The target is a bacterial GAF domain-containing protein.

Target sequence: MSEIKISEHPSHEQLLAQLRALLQPGESLLTHMANMSSLLYWSLPDVNWVGFYLRDGETLHLGPFQGKPACTLIPVGNGVCGTAAREQRTMHVPDVHAFPGHIACDSASNAEVVVPVIHAGEVWGVLDVDSPIAGRFTEADVHLLEMAARLLEEHCASAAGRLFMLDKA

Starting minibinder sequence: NPFTFTLREIKEVSTAAFPEGGDADFLEFFFALLDEIGERGEDTVEVSPEDGERAEERARLAERLERELRRLRAQ

The two are predicted to dock like this:
């Protein structure tokens, strides 16, 4: 049995349990992404941006996030987010300034993890997490973020998994 | 003998177990193994008997991890 961690921030397994409880059935994907961005942003130390980009064709569009304003459009294949979407895999970049083709939306960002959200075998969006500290993210952090994306994927297939209806016919 | 797991094996079992058997102790074990891998800069970790209060708990969790890995490979 692990020791009970007494800290301002939850352990990875506690945070994952909190994320699971936060994502209630019947709520929209917009609500889920907003809640996930907020919980991750406030729970992970030394993180300065958490958010989602949503795929429409060959472009990723800025979705719900926490942090400073960011790029609103990222072409698939460009930057860390676009590469994660194109290659359908997690990108763990300990130093973004060493990443070829990095898109500098916030000059204070030095480390980045991007996890694709997969629906029906295709990238639906990406979860993007940044830190001002190079090397901030460990393998345990990356796995936590991968599991967070899996939680969102569970909701993508349901009728309540629609992004949000803005137009009432 | 000690158990040896790769980074990929740990992540594979953790992902599969999360919906069904992701109790706190098992999840804590996965994250602890991933921390050990990160500290060493290798993609494997060894779990062996140790003197101390946690050796039996770690051995049981490693046995459980190995069982789950074998189950996934048999599918």
């Amino acid at each position: 049995m692990s020791e009970i961690k007494i800290s301002e921030h939850p352990s990875h397994e506690q945070l994952l349990a909190q994320l699971r409880a936060l994502l209630q059935p019947g709520e929209s994907l917009l609500t889920h992404m907003a809640n996930m961005s907020s919980l991750l942003y406030w729970s992970l130390p030394d993180v300065n941006w958490v958010g989602f980009y949503l795929r429409d064709g060959e472009t990723l569009h800025l979705g719900p996030f926490q942090g400073k304003p960011a790029c609103t459009l990222i072409p698939v294949g460009n930057g860390v987010c676009g590469t994660a979407a194109r290659e359908q895999r997690t990108m763990h970049v300990p130093d973004v300034h060493a990443f070829p083709g990095h898109i500098a939306c916030d000059s204070a960002s030095n480390a980045e993890v991007v996890v694709p959200v997969i629906h029906a075998g295709e990238v639906w969006g990406v979860l993007d997490v940044d830190s001002p500290i190079a090397g901030r993210f460990t393998e345990a952090d990356v796995h936590l973020l991968e599991m967070a994306a899996r939680l969102l994927e569970e909701h993508c297939a349901s009728a309540a998994g629609r992004l949000f209806m803005l137009d009432k016919a | 003998n000690p158990f040896t797991f790769t980074l990929r094996e740990i992540k594979e079992v953790s992902t599969a177990a999360f919906p069904e058997g992701g109790d706190a102790d098992f999840l804590e074990f996965f994250f602890a193994l991933l921390d050990e891998i990160g500290e060493r800069g290798e993609d494997t970790v060894e779990v062996s008997p140790e003197d101390g209060e946690r050796a039996e708990e770690r051995a049981r969790l490693a046995e459980r991890l190995e069982r789950e890995l074998r189950r996934l490979r048999a599918q």

Every structure and binding outcome here is a computational prediction, and none was measured in the lab.

## Variant 1: S14T and L34Y

We begin with S14T and L34Y. The binder's S14 hydrogen-bonds to the target's H143, while its L34 rests against the target's E139, A140 and H143. The substitutions are predicted to make the binder far less sticky, so the starting design remains the running best. No reliable pose emerges, though both larger side chains could plausibly crowd that histidine.

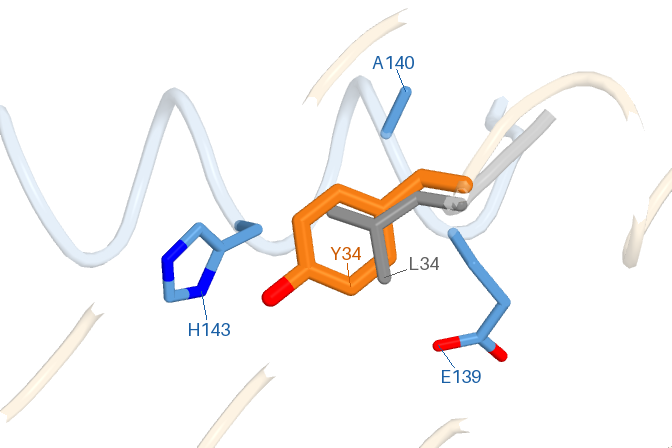
L34Y beside the target's E139, A140 and H143, with the old side chain gray, the new one orange and target residues blue. Dashes in these pictures mark polar contacts in a single prediction; the text follows the consensus of the predictions, so the two can differ.

## Variant 2: F18M and F30A

The binder's F18 lies against the target's L16, R20, M147 and L151, whereas F30 makes no lasting contact. The predicted affinity conferred by F18M and F30A exceeds that of the running best, and we keep both. M18 retains the hydrophobic partners, reaches the target's R150 and hydrogen-bonds to R20 through its backbone. Flexible methionine may fit this patch better than a rigid ring, although F30A could also contribute.

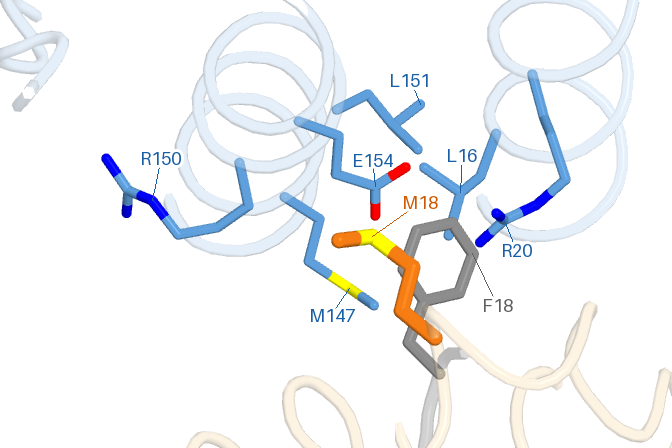
F18M among the target's L16, R20, M147, R150 and L151.

## Variant 3: E28A and F31L

The binder's E28 sits against the target's like-charged E13, and F31 nestles among the target's H12, E13, A140, H143 and L144. The E28A and F31L variant is predicted to perform worse than the running best and is dropped. A28 only grazes E13, and L31 loses E13 and L144. The lost packing probably outweighs any relief from charge repulsion.

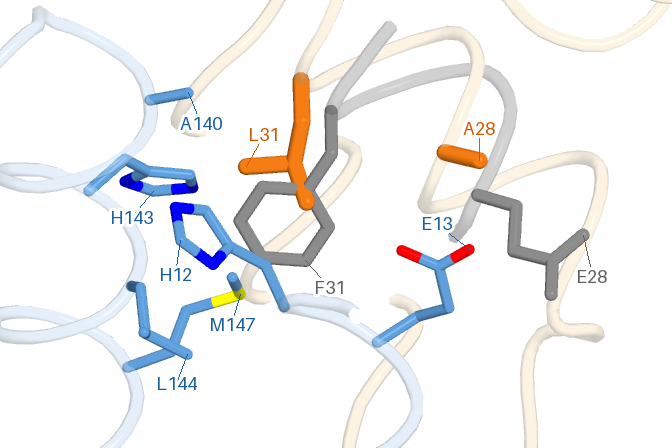
F31L and E28A near the target's H12, E13, A140, H143 and L144.

## Variant 4: G21L and F31V

G21L changes a binder loop glycine that brushes the target's R20, and F31V changes the ring between the target's H12 and H143. In the model, they leave the binder far less sticky, so neither stays. The binder finds no convincing placement. Valine may be too short to fill the ring's space, and the loop may need glycine's flexibility.

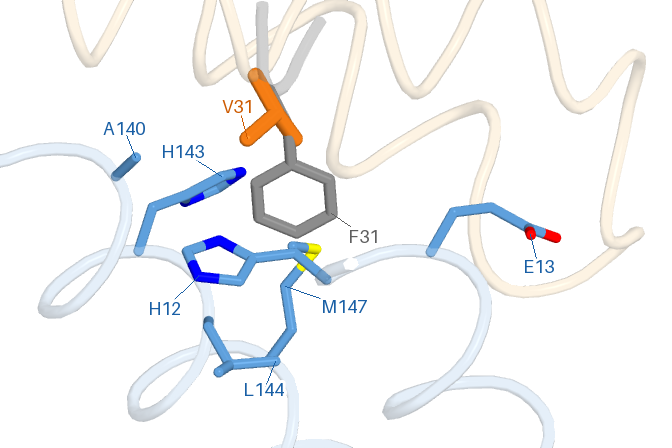
F31V facing the target's H12, E13, A140, H143 and L144.

## Variant 5: L7Y and E28K

The binder's L7 leans on the target's E139, and E28 on the target's E13. The computed affinity with L7Y and E28K roughly equals that of the running best, which we retain. Y7 hydrogen-bonds to E139, and K28 touches E13 without forming a salt bridge. Meanwhile, the binder's K11 loses its bridge to E139, so gains and losses may cancel.

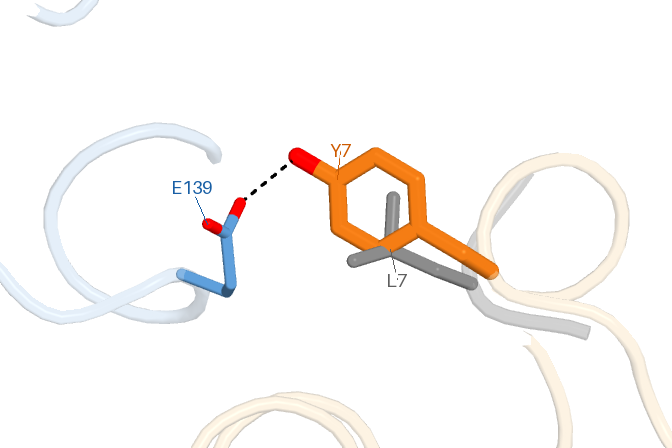
L7Y next to the target's E139.

## Variant 6: L27H and L34W

Next come L27H and L34W. The binder's L27 touches the target's E13, and L34 meets the target's A140 and H143. This variant is predicted to perform far worse than the running best, and we set it aside. Without a trustworthy pose, we can only suspect that tryptophan is too bulky or that histidine packs less well than leucine.

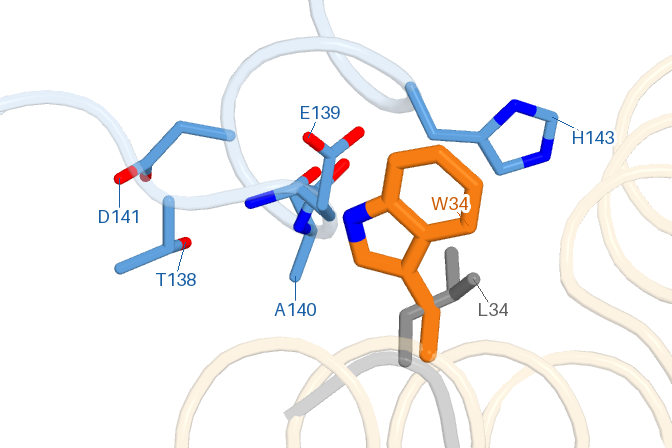
L34W, with the variant laid onto the earlier design's pose, near the target's E139, A140 and H143.

## Variant 7: L7K and A24G

The binder's L7 contacts the target's E139, and A24 contacts the target's E13. L7K and A24G render the binder stickier in the prediction, and both carry forward. G24 now scarcely reaches E13. K7 keeps the packing against E139 and takes over the salt bridge from the binder's K11, which still pairs with the target's E146. Giving each glutamate its own lysine may help. The binder's F31 also gains the target's M147, and D35 hydrogen-bonds to the target's T138, so the credit is hard to assign.

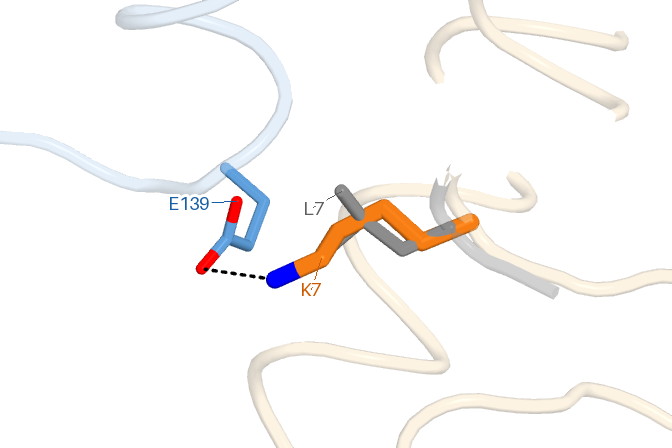
L7K alongside the target's E139.

## Variant 8: K11R and F31Y

The binder's K11 lies along the target's H143 and pairs with E146, while F31 touches the target's H12, A140, H143, L144 and M147. The predicted affinity with K11R and F31Y trails far behind that of the running best, so both are discarded. No dependable complex is modelled. Even conservative substitutions can matter: tyrosine may push a hydroxyl into a largely nonpolar space, and arginine brings a broader charged tip.

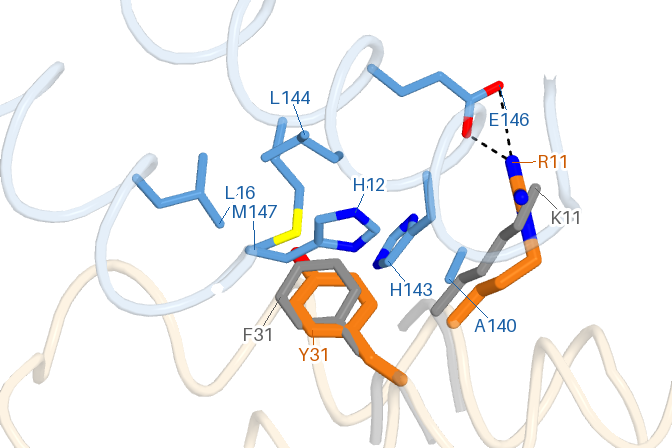
F31Y and K11R near the target's H12, H143, L144, E146 and M147.

## Variant 9: K11A and D35E

K11A replaces the binder lysine paired with the target's E146. D35E lengthens a binder side chain that hydrogen-bonds to the target's T138 and the backbone of A140. The variant is computed to perform far worse than the running best and goes no further. Its pose is uncertain, but alanine cannot form a salt bridge, and glutamate may overshoot aspartate's partners.

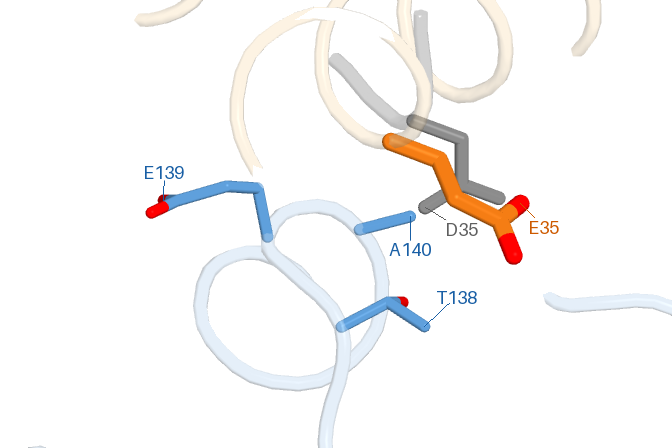
D35E, with the variant laid onto the earlier design's pose, beside the target's T138, E139 and A140.

## Variant 10: F31H and L34W

The binder's F31 and L34 both meet the target's A140 and H143, with F31 extending to L144 and M147. F31H and L34W are predicted to make the binder far less sticky, and the running best stands. The model cannot place this variant with confidence. A polar ring in a hydrophobic site and extra bulk beside it are both plausible causes.

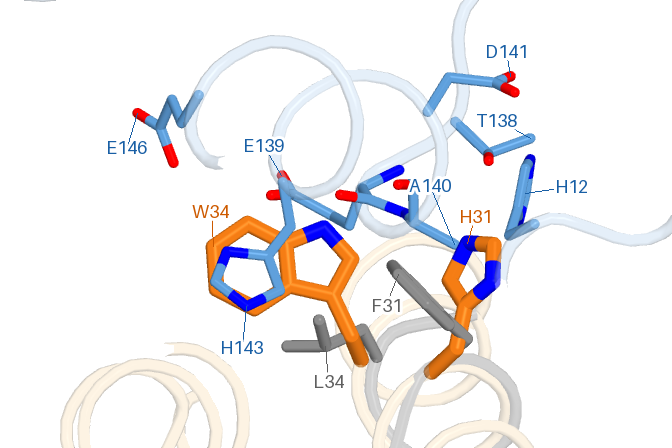
F31H and L34W, with the variant laid onto the earlier design's pose, near the target's H12, E139, A140 and H143.

## Variant 11: P19L

The binder's P19, in its first helix, has no consistent target contact. The modelled affinity conferred by P19L exceeds that of the running best, and we adopt it. L19 settles against the target's R150 and E154. With a single substitution, the credit is clear. Leucine probably covers the nonpolar stems of these charged side chains, and removing proline may also steady the helix.

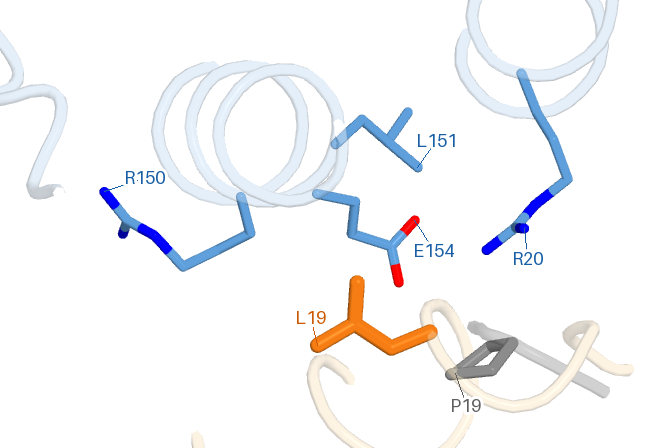
P19L near the target's R20, R150, L151 and E154.

## Variant 12: L27F and L34F

The binder's L27 touches the target's E13, and L34 touches the target's E139 and H143. The L27F and L34F variant is predicted to perform far worse than the running best, so the leucines stay. F27 adds the target's L16 and M147, and F34 adds A140. However, the binder's F31 loses L16 and M147, and L19 loses the target's R150. The new rings seem to displace useful packing.

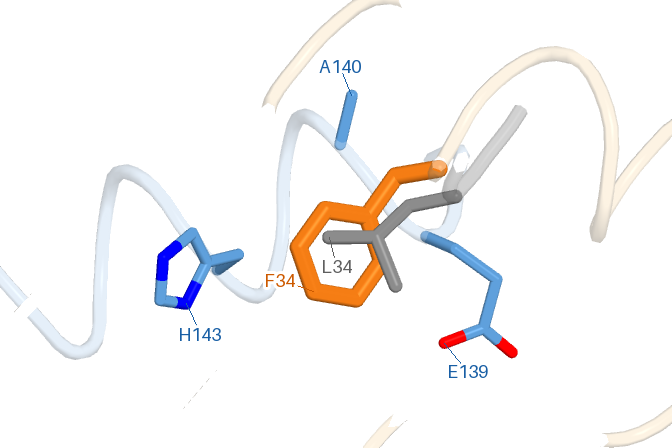
L34F against the target's E139, A140 and H143.

## Variant 13: K11R and L19D

The binder's K11 pairs with the target's E146, and L19 covers the target's R150 and E154. K11R and L19D leave the binder far less sticky by prediction, and we keep neither. R11 bridges to the target's E139 instead of E146. D19 forms a salt bridge with R150 but sits near the negative E154. That repulsion and the abandoned E146 may outweigh the new bridges.

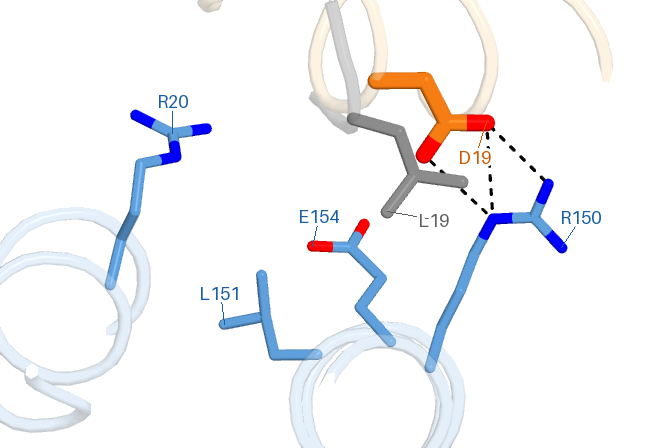
L19D near the target's R150, L151 and E154.

## Variant 14: S14Y and F31L

The binder's S14 hydrogen-bonds to the target's H143, and F31 now contacts the target's H12, L16, A140, H143, L144 and M147. The expected affinity with S14Y and F31L falls far short of the running best's, and the pair is dropped. No credible pose appears. F31L still allowed one in variant 3, hinting that tyrosine crowds position 14, though the rest of the binder has also changed.

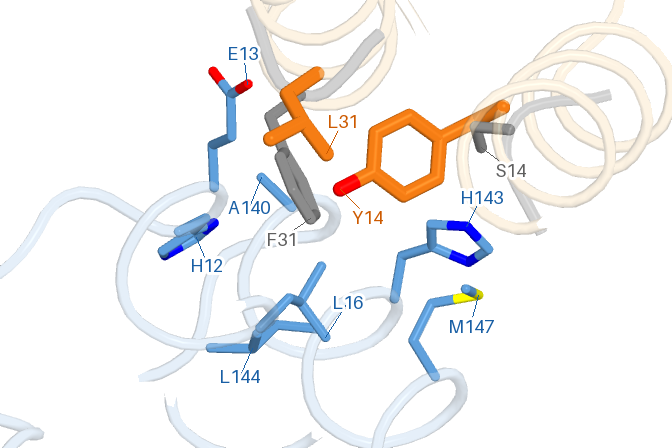
F31L and S14Y near the target's H12, L16, H143, L144 and M147.

## Variant 15: T15D and M18F

The binder's T15 skims the target's H143, M147 and R150. M18 lies against the target's M147 and L151, with a backbone hydrogen bond to R20. The T15D and M18F variant is predicted to perform far worse than the running best and is not kept. D15 remains peripheral, while F18 preserves methionine's contacts and adds packing against the target's L16 and R20. The contacts do not explain the loss, though its direction agrees with variant 2.

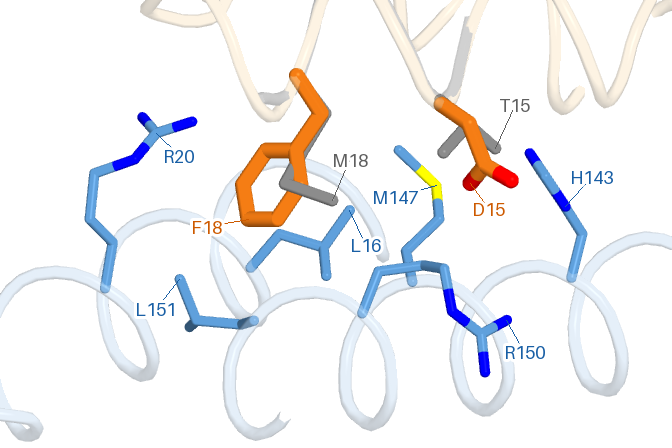
M18F and T15D near the target's L16, R20, H143, M147, R150 and L151.

## Variant 16: K7L and L19R

The binder's K7 forms a salt bridge with the target's E139, and L19 rests on the target's R150 and E154. K7L and L19R make the modelled binder less sticky, so the running best holds. L7 still touches E139 but cannot pair with its charge. R19 loses E154 and brings a positive charge close to R150. Either electrostatic change could account for the decline.

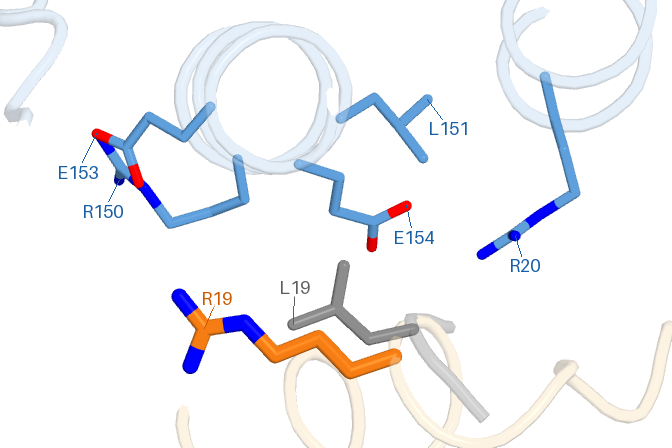
L19R near the target's R150, L151 and E154.

## Variant 17: L19I and L27E

The binder's L19 meets the target's R150 and E154, and L27 meets the target's E13. The predicted affinity with L19I and L27E trails that of the running best, and neither is retained. I19 hardly reaches its partners, suggesting that shape matters as well as hydrophobicity. E27 touches the target's L16 and bridges to R20, but its proximity to the like-charged E13 may offset that.

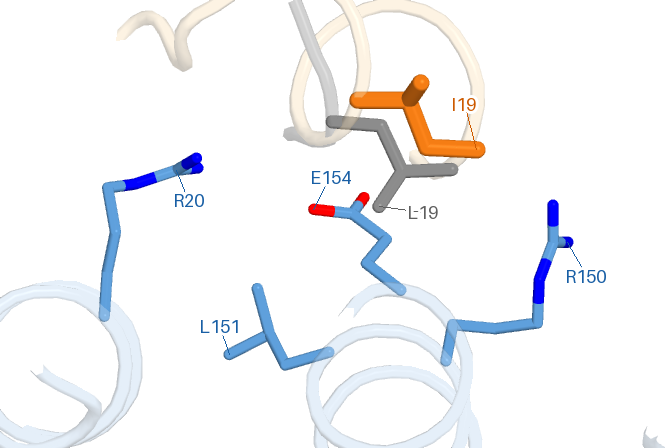
L19I near the target's R150, L151 and E154.

## What this target wants

The best design overall is variant 11, carrying L7K, F18M, P19L, A24G and F30A. It is predicted to bind far better than the starting design, with a confidently modelled interface.

Final sequence: NPFTFTKREIKEVSTAAMLEGGDGDFLEFAFALLDEIGERGEDTVEVSPEDGERAEERARLAERLERELRRLRAQ

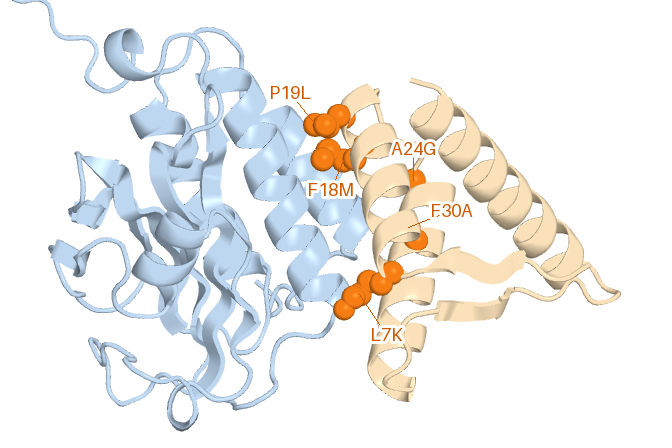
The final complex, with the target pale blue, the binder pale orange and side chains that differ from the start as orange spheres.

The predictions favor a hydrophobic center built on the binder's F31, which spans the target's H12, L16, A140, H143, L144 and M147. They also favor flexible methionine at binder position 18, against the target's M147 and L151, and leucines at 19, 27 and 34. Of these, the leucine at 19, covering the target's R150 and E154, has the most direct support.

Around that center, they favor binder lysines at 7 and 11 for the target's E139 and E146, a small serine at 14 for H143, and aspartate at 35 for T138 and the A140 backbone.

They disfavor smaller or more polar residues at binder position 31, aromatic bulk at 34, larger residues at 14, replacing either leucine at 19 or 27 with a charge, and arginine or alanine at 11. These warnings come from paired substitutions, so individual blame remains uncertain. Throughout, an added contact or salt bridge is no guarantee of better predicted binding, because we also have to ask what it displaces and which charges lie next door.